Substitutions in an antibody Fv against a bacterial ABM domain-containing protein

The target was a bacterial ABM domain-containing protein: MYVVCVTVRVISEKVEPFLQATLENARQSRQEPGNVRFDVLQAEAEPSQFFLYEVYRVKEDFARHQQTPHYLHWRETVAPWMATPRQGVRHLSCFPDAAGWT

The starting Fv, with heavy (HC) and light (LC) chains each numbered sequentially: VH: QVQLVQSGAEVKKPGASVKVSCKGSGYTFTGVIIHWVRQAPGQRLEWIGEIYPNLRKPRYNQKFKGRVTLTVDISASTAYMELSSLRSEDTAVYYCARTWDYIDPDYIWGQGTLVTVSS VL: DVVMTQSPLSLPVTPGEPASISCRSSQSLLLENLIDFLNWYLQKPGQSPQLLIYGADVRESGVPDRFSGSGSGTDFTLKISRVEAEDVGVYYCMQYVQTPATFGQGTKVEIK

Computed backbone of the complex, before any changes:
């Protein structure tokens, strides 16, 4: 699997609209044939910090995700609300094996 | 079509300053990274610095050490690069470019601004 | 600063034939061993640079599939499987692992 771990810091007064926009992007992303997982996590001690755990079958599925209407809409909508540029790290899964991803 | 429009060519004498503008058409500059790059005749591209308007804290190539200032006027959707104490070696085409962040590759480049420094 | 070294600096090509450009960095571009922050640009005569490849091997939207990037760490390659006349210009690699971002010397591709 191809895993993208994204850290987002949001301007504090925009946390709730960021969350709602991101949940909509997550729901649409889960409909993409190549998406295996899209988890939206909020830091317990720091509500303005989010972690997006995204899993795709192959690298090319992540590239396709970034060209979808829902991603492009999300990117434009949330960009003014980000306190820092989005940080992301790409991974190849080592565990579980393919059958363990749902 | 082009989303970034830069100010026109400039001719300057050594020791002067130049301020190049970069205007985003139909676009807000909040939430994007604005980069500045130059290219002297026959030379490689050279990164000058970047600014993320939401942080208002630019990052600079140390080579330009105190001679460059990057600013943004958010209400005008315009970024500025000011280079002071000009030398003949500063003769170059100056580009602005925009990206969303460090993982989204959607680059848009300005058309370039020729700055000529001559006696 | 990270020094980027391209080879060759001049590459005359016959249309329809493959081309290959090498880029070497003075230190690893692999952040946390997972991402190579290495981009490839084409600058056509009289134009601004255009992004071709990012992350060492990901083709930018709208870039023809005859362009491909490969490599990791310090050694990277841009390949053009069949060169076309519109592919002429100067190709640059660039790193953005650390500040300042730095470019290679450029490889001038021209039709012979």
């Amino acid at each position: 699997m191809y895993v993208v771990c994204v850290t987002v810091r949001v301007i504090s007064e925009k946390v709730e609209p960021f969350l709602q926009a991101t949940l909509e992007n997550a729901r649409q992303s889960r409909q993409e044939p190549g998406n295996v997982r899209f988890d939206v996590l909020q830091a317990e001690a720091e509500p303005s910090q989010f972690f997006l755990y995204e899993v795709y079958r192959v690298k090319e599925d992540f590239a396709r995700h970034q060209q979808t209407p829902h991603y492009l809409h999300w990117r434009e909508t949330v960009a003014p609300w980000m306190a820092t540029p989005r940080q992301g790290v790409r991974h190849l899964s080592c565990f579980p094996d393919a059958a363990g991803w749902t | 079509q082009v989303q970034l429009v830069q100010s026109g060519a400039e001719v300057k004498k050594p020791g002067a300053s130049v301020k190049v503008s970069c205007k985003g058409s139909g676009y807000t500059f909040t939430g994007v990274i604005i980069h500045w790059v130059r290219q002297a005749p026959g030379q490689r591209l050279e990164w000058i610095g970047e600014i993320y308007p939401n942080l208002r804290k630019p990052r600079y190539n140390q080579k330009f050490k105190g001679r460059v200032t990057l600013t943004v006027d958010i209400s005008a959707s315009t970024a500025y690069m000011e280079l002071s104490s000009l030398r003949s070696e500063d003769t170059a085409v100056y580009y602005c470019a925009r990206t969303w962040d460090y993982i989204d590759p959607d680059y848009i480049w300005g058309q370039g601004t020729l700055v000529t420094v001559s006696s | 600063d990270v020094v980027m070294t391209q080879s060759p600096l001049s590459l005359p090509v016959t249309p329809g034939e493959p081309a290959s450009i090498s880029c070497r960095s003075s230190q690893s571009l692999l952040l946390e061993n997972l991402i190579d922050f290495l981009n490839w640009y084409l600058q056509k005569p009289g134009q601004s640079p255009q992004l071709l490849i990012y992350g060492a091997d990901v083709r930018e939207s709208g870039v023809p599939d005859r362009f491909s990037g490969s490599g990791s760490g310090t050694d990277f390659t841009l390949k053009i499987s069949r060169v076309e006349a519109e592919d002429v210009g100067v190709y640059y690699c660039m790193q953005y692992v650390q500040t300042p971002a730095t470019f290679g010397q450029g490889t001038k591709v021209e039709i012979k």

All structures were modelled, and the binding outcomes were predicted from them rather than measured.

1. HC N54S/W100P/D104E/D106E was predicted to impair binding. HC N54 had hydrogen-bonded to the target's M82 backbone, HC D104 had engaged target Y71, R75 and R86, and HC D106 had paired with target R75. Their replacements held no steady contact. The pose changed, and HC P100 met target Q67, whereas the tryptophan had covered target R75, E76 and A79. No single substitution could be blamed, and the starting Fv remained the working design.

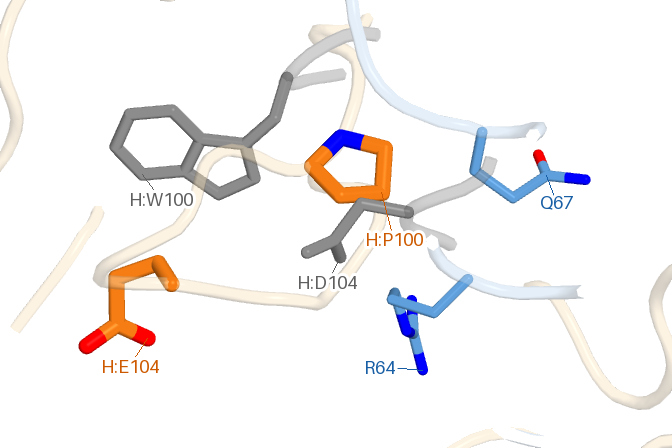
HC W100P/D104E near target R64 and Q67, with the old binder laid onto the new pose, old side chains in gray, new ones in orange and target residues in blue. Throughout, dashed lines are the polar contacts of just the one model drawn; the text follows the consensus of the predictions, so the two can differ.

2. With HC L55N, predicted affinity increased. The leucine in CDR-H2 had rested against target T84, while the asparagine hydrogen-bonded to the backbone of target A83. A polar amide probably suited this exposed backbone, although HC Y52 lost its bond to target M82. This mutant became the working design.

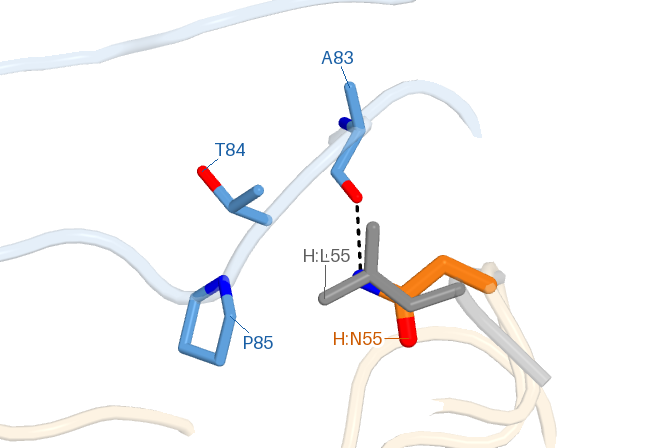
HC L55N beside target A83, T84 and P85.

3. HC N55V weakened the modelled interaction. Valine, which has no side-chain hydrogen-bonding group, only grazed target A83. Elsewhere, LC V58 gained contact with target R90, and HC D104 lost its packing against target R75. The missing hydrogen bond was a plausible cause, and the asparagine stayed.

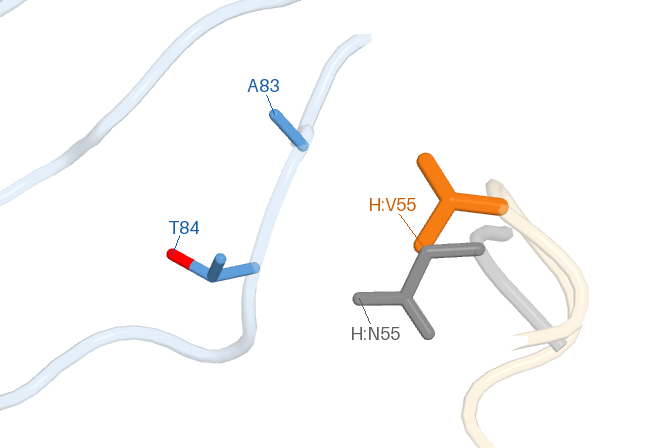
HC N55V beside target A83 and T84.

4. HC N54L/D106E together with LC L30D/L34G was predicted to improve binding. HC position 54 traded hydrogen bonds to the target's A79 and M82 backbone for packing against its A83, and HC Y52 recovered its bond to target M82. HC E106 preserved the salt bridge to target R75. In CDR-L1, LC position 30 made no steady contact either way, while LC position 34 went from brushing target V89, R90 and H91 to brushing target G88. The contributions could not be separated, and all four substitutions were carried forward.

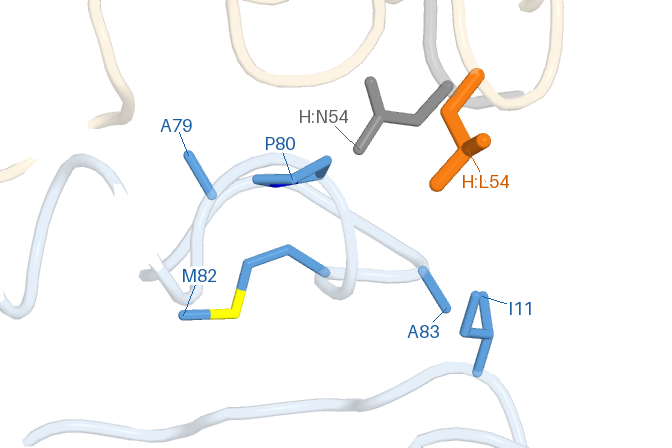
HC N54L among target I11, A79, P80, M82 and A83.

5. LC A56V left predicted affinity essentially unchanged. Neither alanine nor valine at this CDR-L2 position consistently reached the target, so the extra bulk presumably had nothing to engage. It was not adopted.

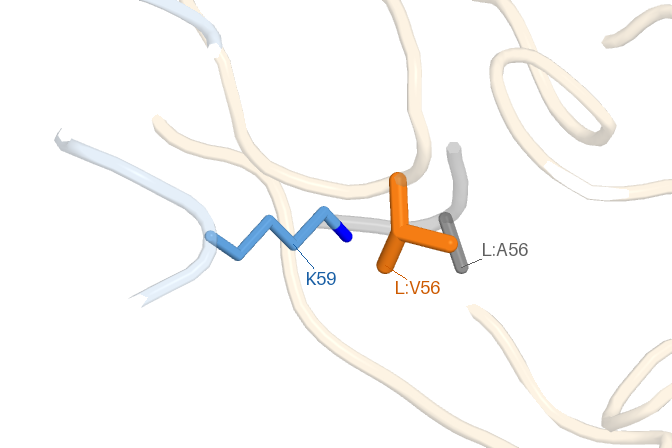
LC A56V with target K59.

6. Predicted affinity decreased with HC D104R. The CDR-H3 aspartate had lain against target Y71 and R75, hydrogen-bonding to the first and forming a salt bridge with the second. Arginine merely skimmed target Q66 and Q67, perhaps pushed away by the like charge of target R75. Contacts of HC W100 with target E76 and HC D101 with target P85 also disappeared. The aspartate was retained.

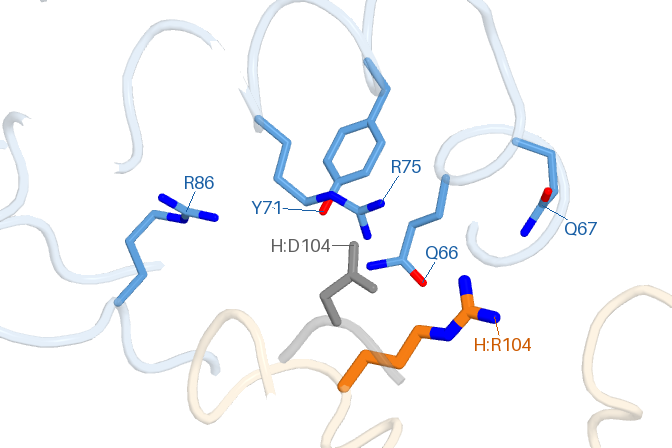
HC D104R with target Q66, Q67, Y71, R75 and R86.

7. HC D104I was predicted to impair binding. Isoleucine settled against target Q66 and Y71 but could supply neither the hydrogen bond nor the salt bridge. Since it brought no positive charge, losing the aspartate's polar interactions seemed costly in itself. The working design stood.

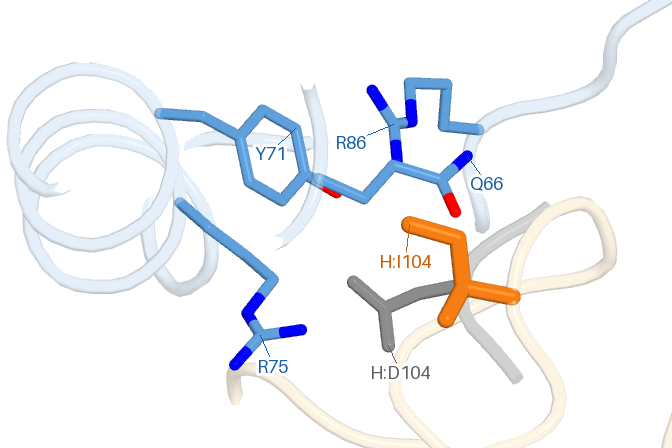
HC D104I with target Q66, Y71, R75 and R86.

8. With HC W100F/D101N/I103L and LC D57E, the modelled interaction got much weaker. The smaller ring of HC F100 kept target R75 and A79 but lost E76, and neutral HC N101 gave up target P85 and the salt bridge to target R86. HC I103 had nestled among target V6, F62, R86, Q87 and G88, with a backbone hydrogen bond to target R90; leucine retained only the G88 contact. LC D57 had paired with target K59, whereas the glutamate sat near the like charge of target E60. Any of these losses could have contributed, and the mutant was discarded.

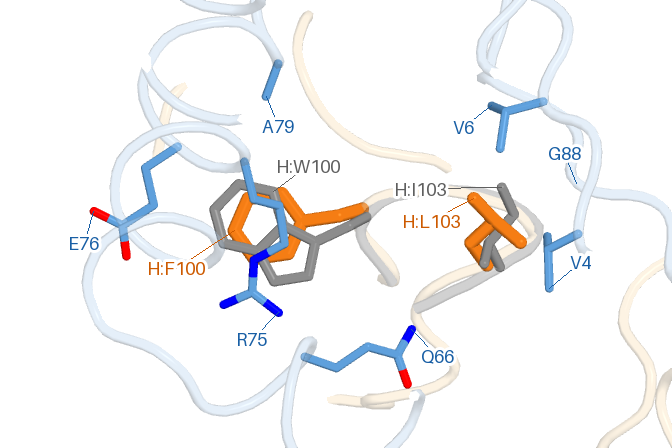
HC W100F/I103L with target V4, V6, Q66, R75, E76, A79 and G88.

9. HC P53T strengthened the modelled interaction. Neither residue had a steady target contact, but other residues gained some: HC T30 and HC L54 reached target P80, and HC Y52 leaned against target M82. Removing the rigid proline may have let CDR-H2 fit the surface more closely. The threonine entered the working design.

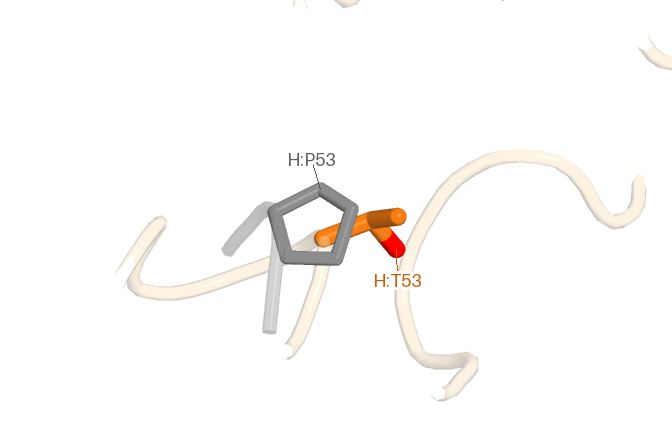
HC P53T, with no target residue close enough to be drawn.

10. LC L31V made little difference to predicted binding. Neither side chain at this CDR-L1 position engaged the target steadily. A backbone hydrogen bond from LC G55 to target K59 was lost, apparently at little cost. The leucine stayed.

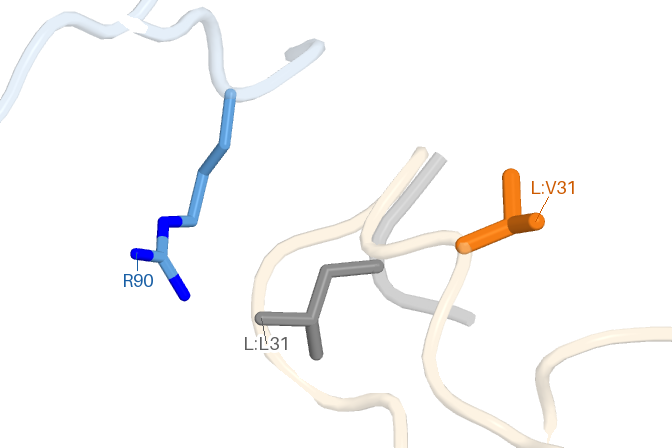
LC L31V with target R90.

11. With HC G31V, predicted affinity decreased sharply. The CDR-H1 glycine had made only glancing contact with target A79 and P80, and valine pressed against both. HC L54 gained target M82, but HC Y52 lost its packing there, HC W100 lost target E76, and LC G34 lost its main-chain hydrogen bond with target G88. The added side chain may have acted as a wedge, making local contact while disturbing the wider fit. Glycine was kept.

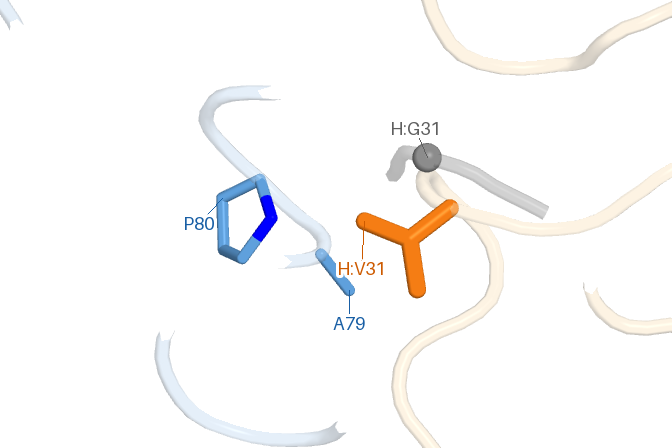
HC G31V beside target A79 and P80.

12. The modelled interaction got weaker with HC D104M. Methionine lay against target Q66, abandoning target Y71 and R75, and HC Y52 no longer rested on target M82. A flexible nonpolar chain apparently could not replace the aspartate's polar bonds either, so the working design was unchanged.

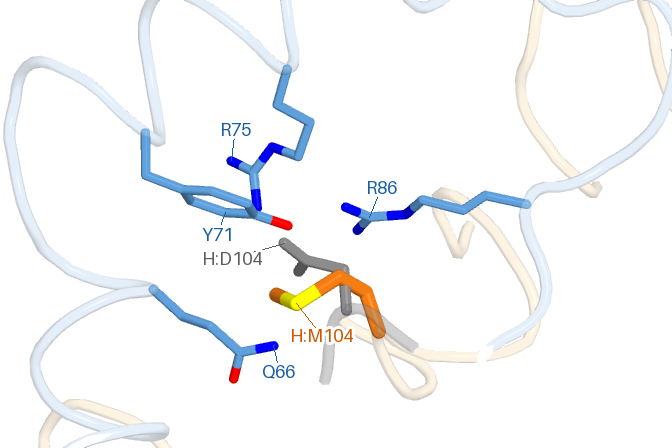
HC D104M with target Q66, Y71, R75 and R86.

13. Predicted affinity held about level with HC L54K. Leucine had contacted target P80 and A83; lysine lay along target I11 and P80 and hydrogen-bonded to the latter's backbone. Meanwhile, LC G34 lost its bond with target G88, and LC D57 its packing against target K59. Gains and losses may have cancelled, and the substitution was not kept.

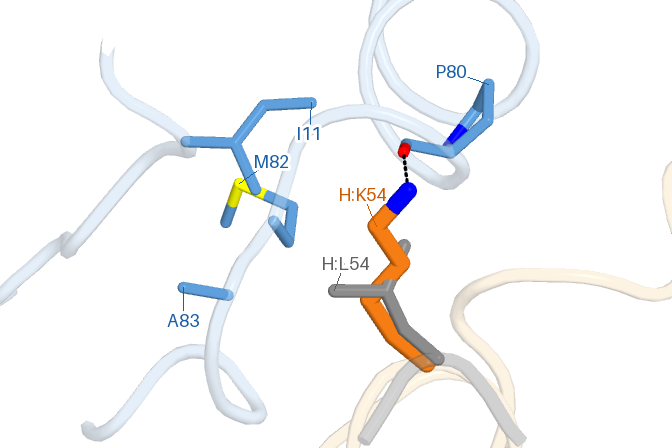
HC L54K among target I11, P80, M82 and A83.

14. HC L54V left the modelled interaction about as strong as before. The shorter valine kept target P80 but not A83, which instead gained contact with HC Y52 and a backbone hydrogen bond with HC N55. The neighbours seemed to compensate, and leucine remained in the working design.

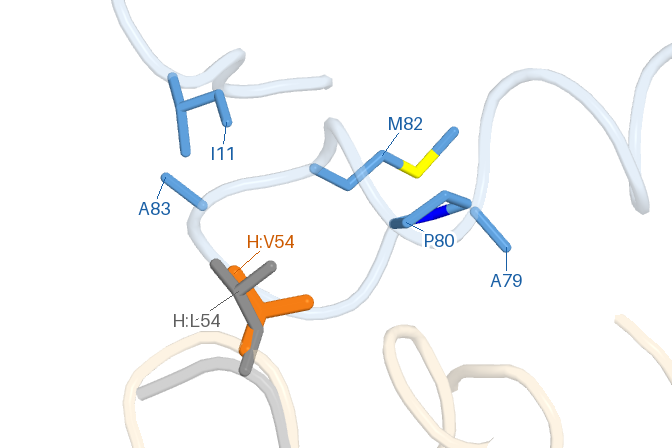
HC L54V among target I11, A79, P80, M82 and A83.

15. HC I103D was predicted to impair binding. Aspartate touched target Q87, hydrogen-bonded to the target's G88 backbone and formed a salt bridge with its R90, while LC D36 gained bridges to target K59 and R90. However, the isoleucine's packing against target V6, F62 and R86 vanished, as did packing of HC D101 with target P85 and HC D104 with target Y71, and the bond between LC G34 and target G88. New charge pairs apparently could not repay the lost hydrophobic fit. The isoleucine stayed.

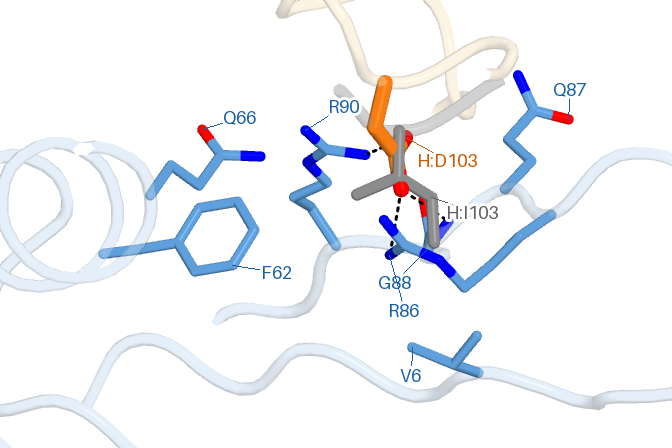
HC I103D with target V6, F62, Q66, R86, Q87, G88 and R90.

16. For HC Y27R/Y52L/D101Y with LC G55W, predicted affinity decreased greatly. The mutant could not be placed reliably on the target, so no new contacts were available to explain the result. Previously, HC Y27 had grazed target E76, HC Y52 had covered target M82, T84 and P85, HC D101 had paired with target R86, and the LC G55 backbone had bonded to target K59. Lost interactions or added bulk might have been responsible. None of the substitutions was retained.

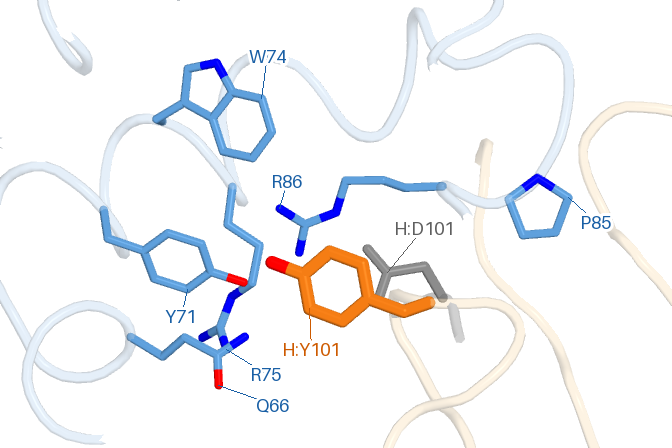
HC D101Y, with the mutant laid onto the earlier design's pose, near target Q66, Y71, W74, R75, P85 and R86.

The best design overall came from mutant 9, carried HC P53T/N54L/L55N/D106E and LC L30D/L34G, and was predicted to bind far better than the starting Fv, through a confidently modelled interface: VH: QVQLVQSGAEVKKPGASVKVSCKGSGYTFTGVIIHWVRQAPGQRLEWIGEIYTLNRKPRYNQKFKGRVTLTVDISASTAYMELSSLRSEDTAVYYCARTWDYIDPEYIWGQGTLVTVSS VL: DVVMTQSPLSLPVTPGEPASISCRSSQSLDLENGIDFLNWYLQKPGQSPQLLIYGADVRESGVPDRFSGSGSGTDFTLKISRVEAEDVGVYYCMQYVQTPATFGQGTKVEIK

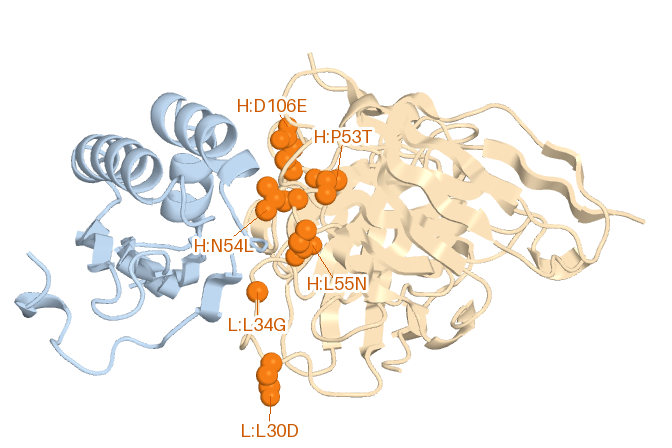
The final complex, with the target in pale blue, the binder in pale orange and side chains that differ from the start as orange spheres.

The predictions favored an interface centred on CDR-H3. Aspartate at HC 104, facing target Y71 and R75, outperformed arginine, isoleucine and methionine. Hydrophobic HC I103, against target V6 and F62, outperformed aspartate. The broad ring of HC W100 covered the target helix at R75, E76 and A79, while acidic HC D101, HC E106 and LC D57 paired with target R86, R75 and K59, respectively, although these positions were changed only in groups.

Along target P80 to P85, the favored arrangement had aromatic HC Y52, threonine rather than proline at HC 53, and asparagine rather than leucine or valine at HC 55, even though its hydrogen bond did not persist in the final model. HC 54 accepted leucine, lysine or valine about equally. The predictions argued against adding bulk at HC G31, removing the acid at HC 104, or trading the hydrophobic fit of HC I103 for extra salt bridges.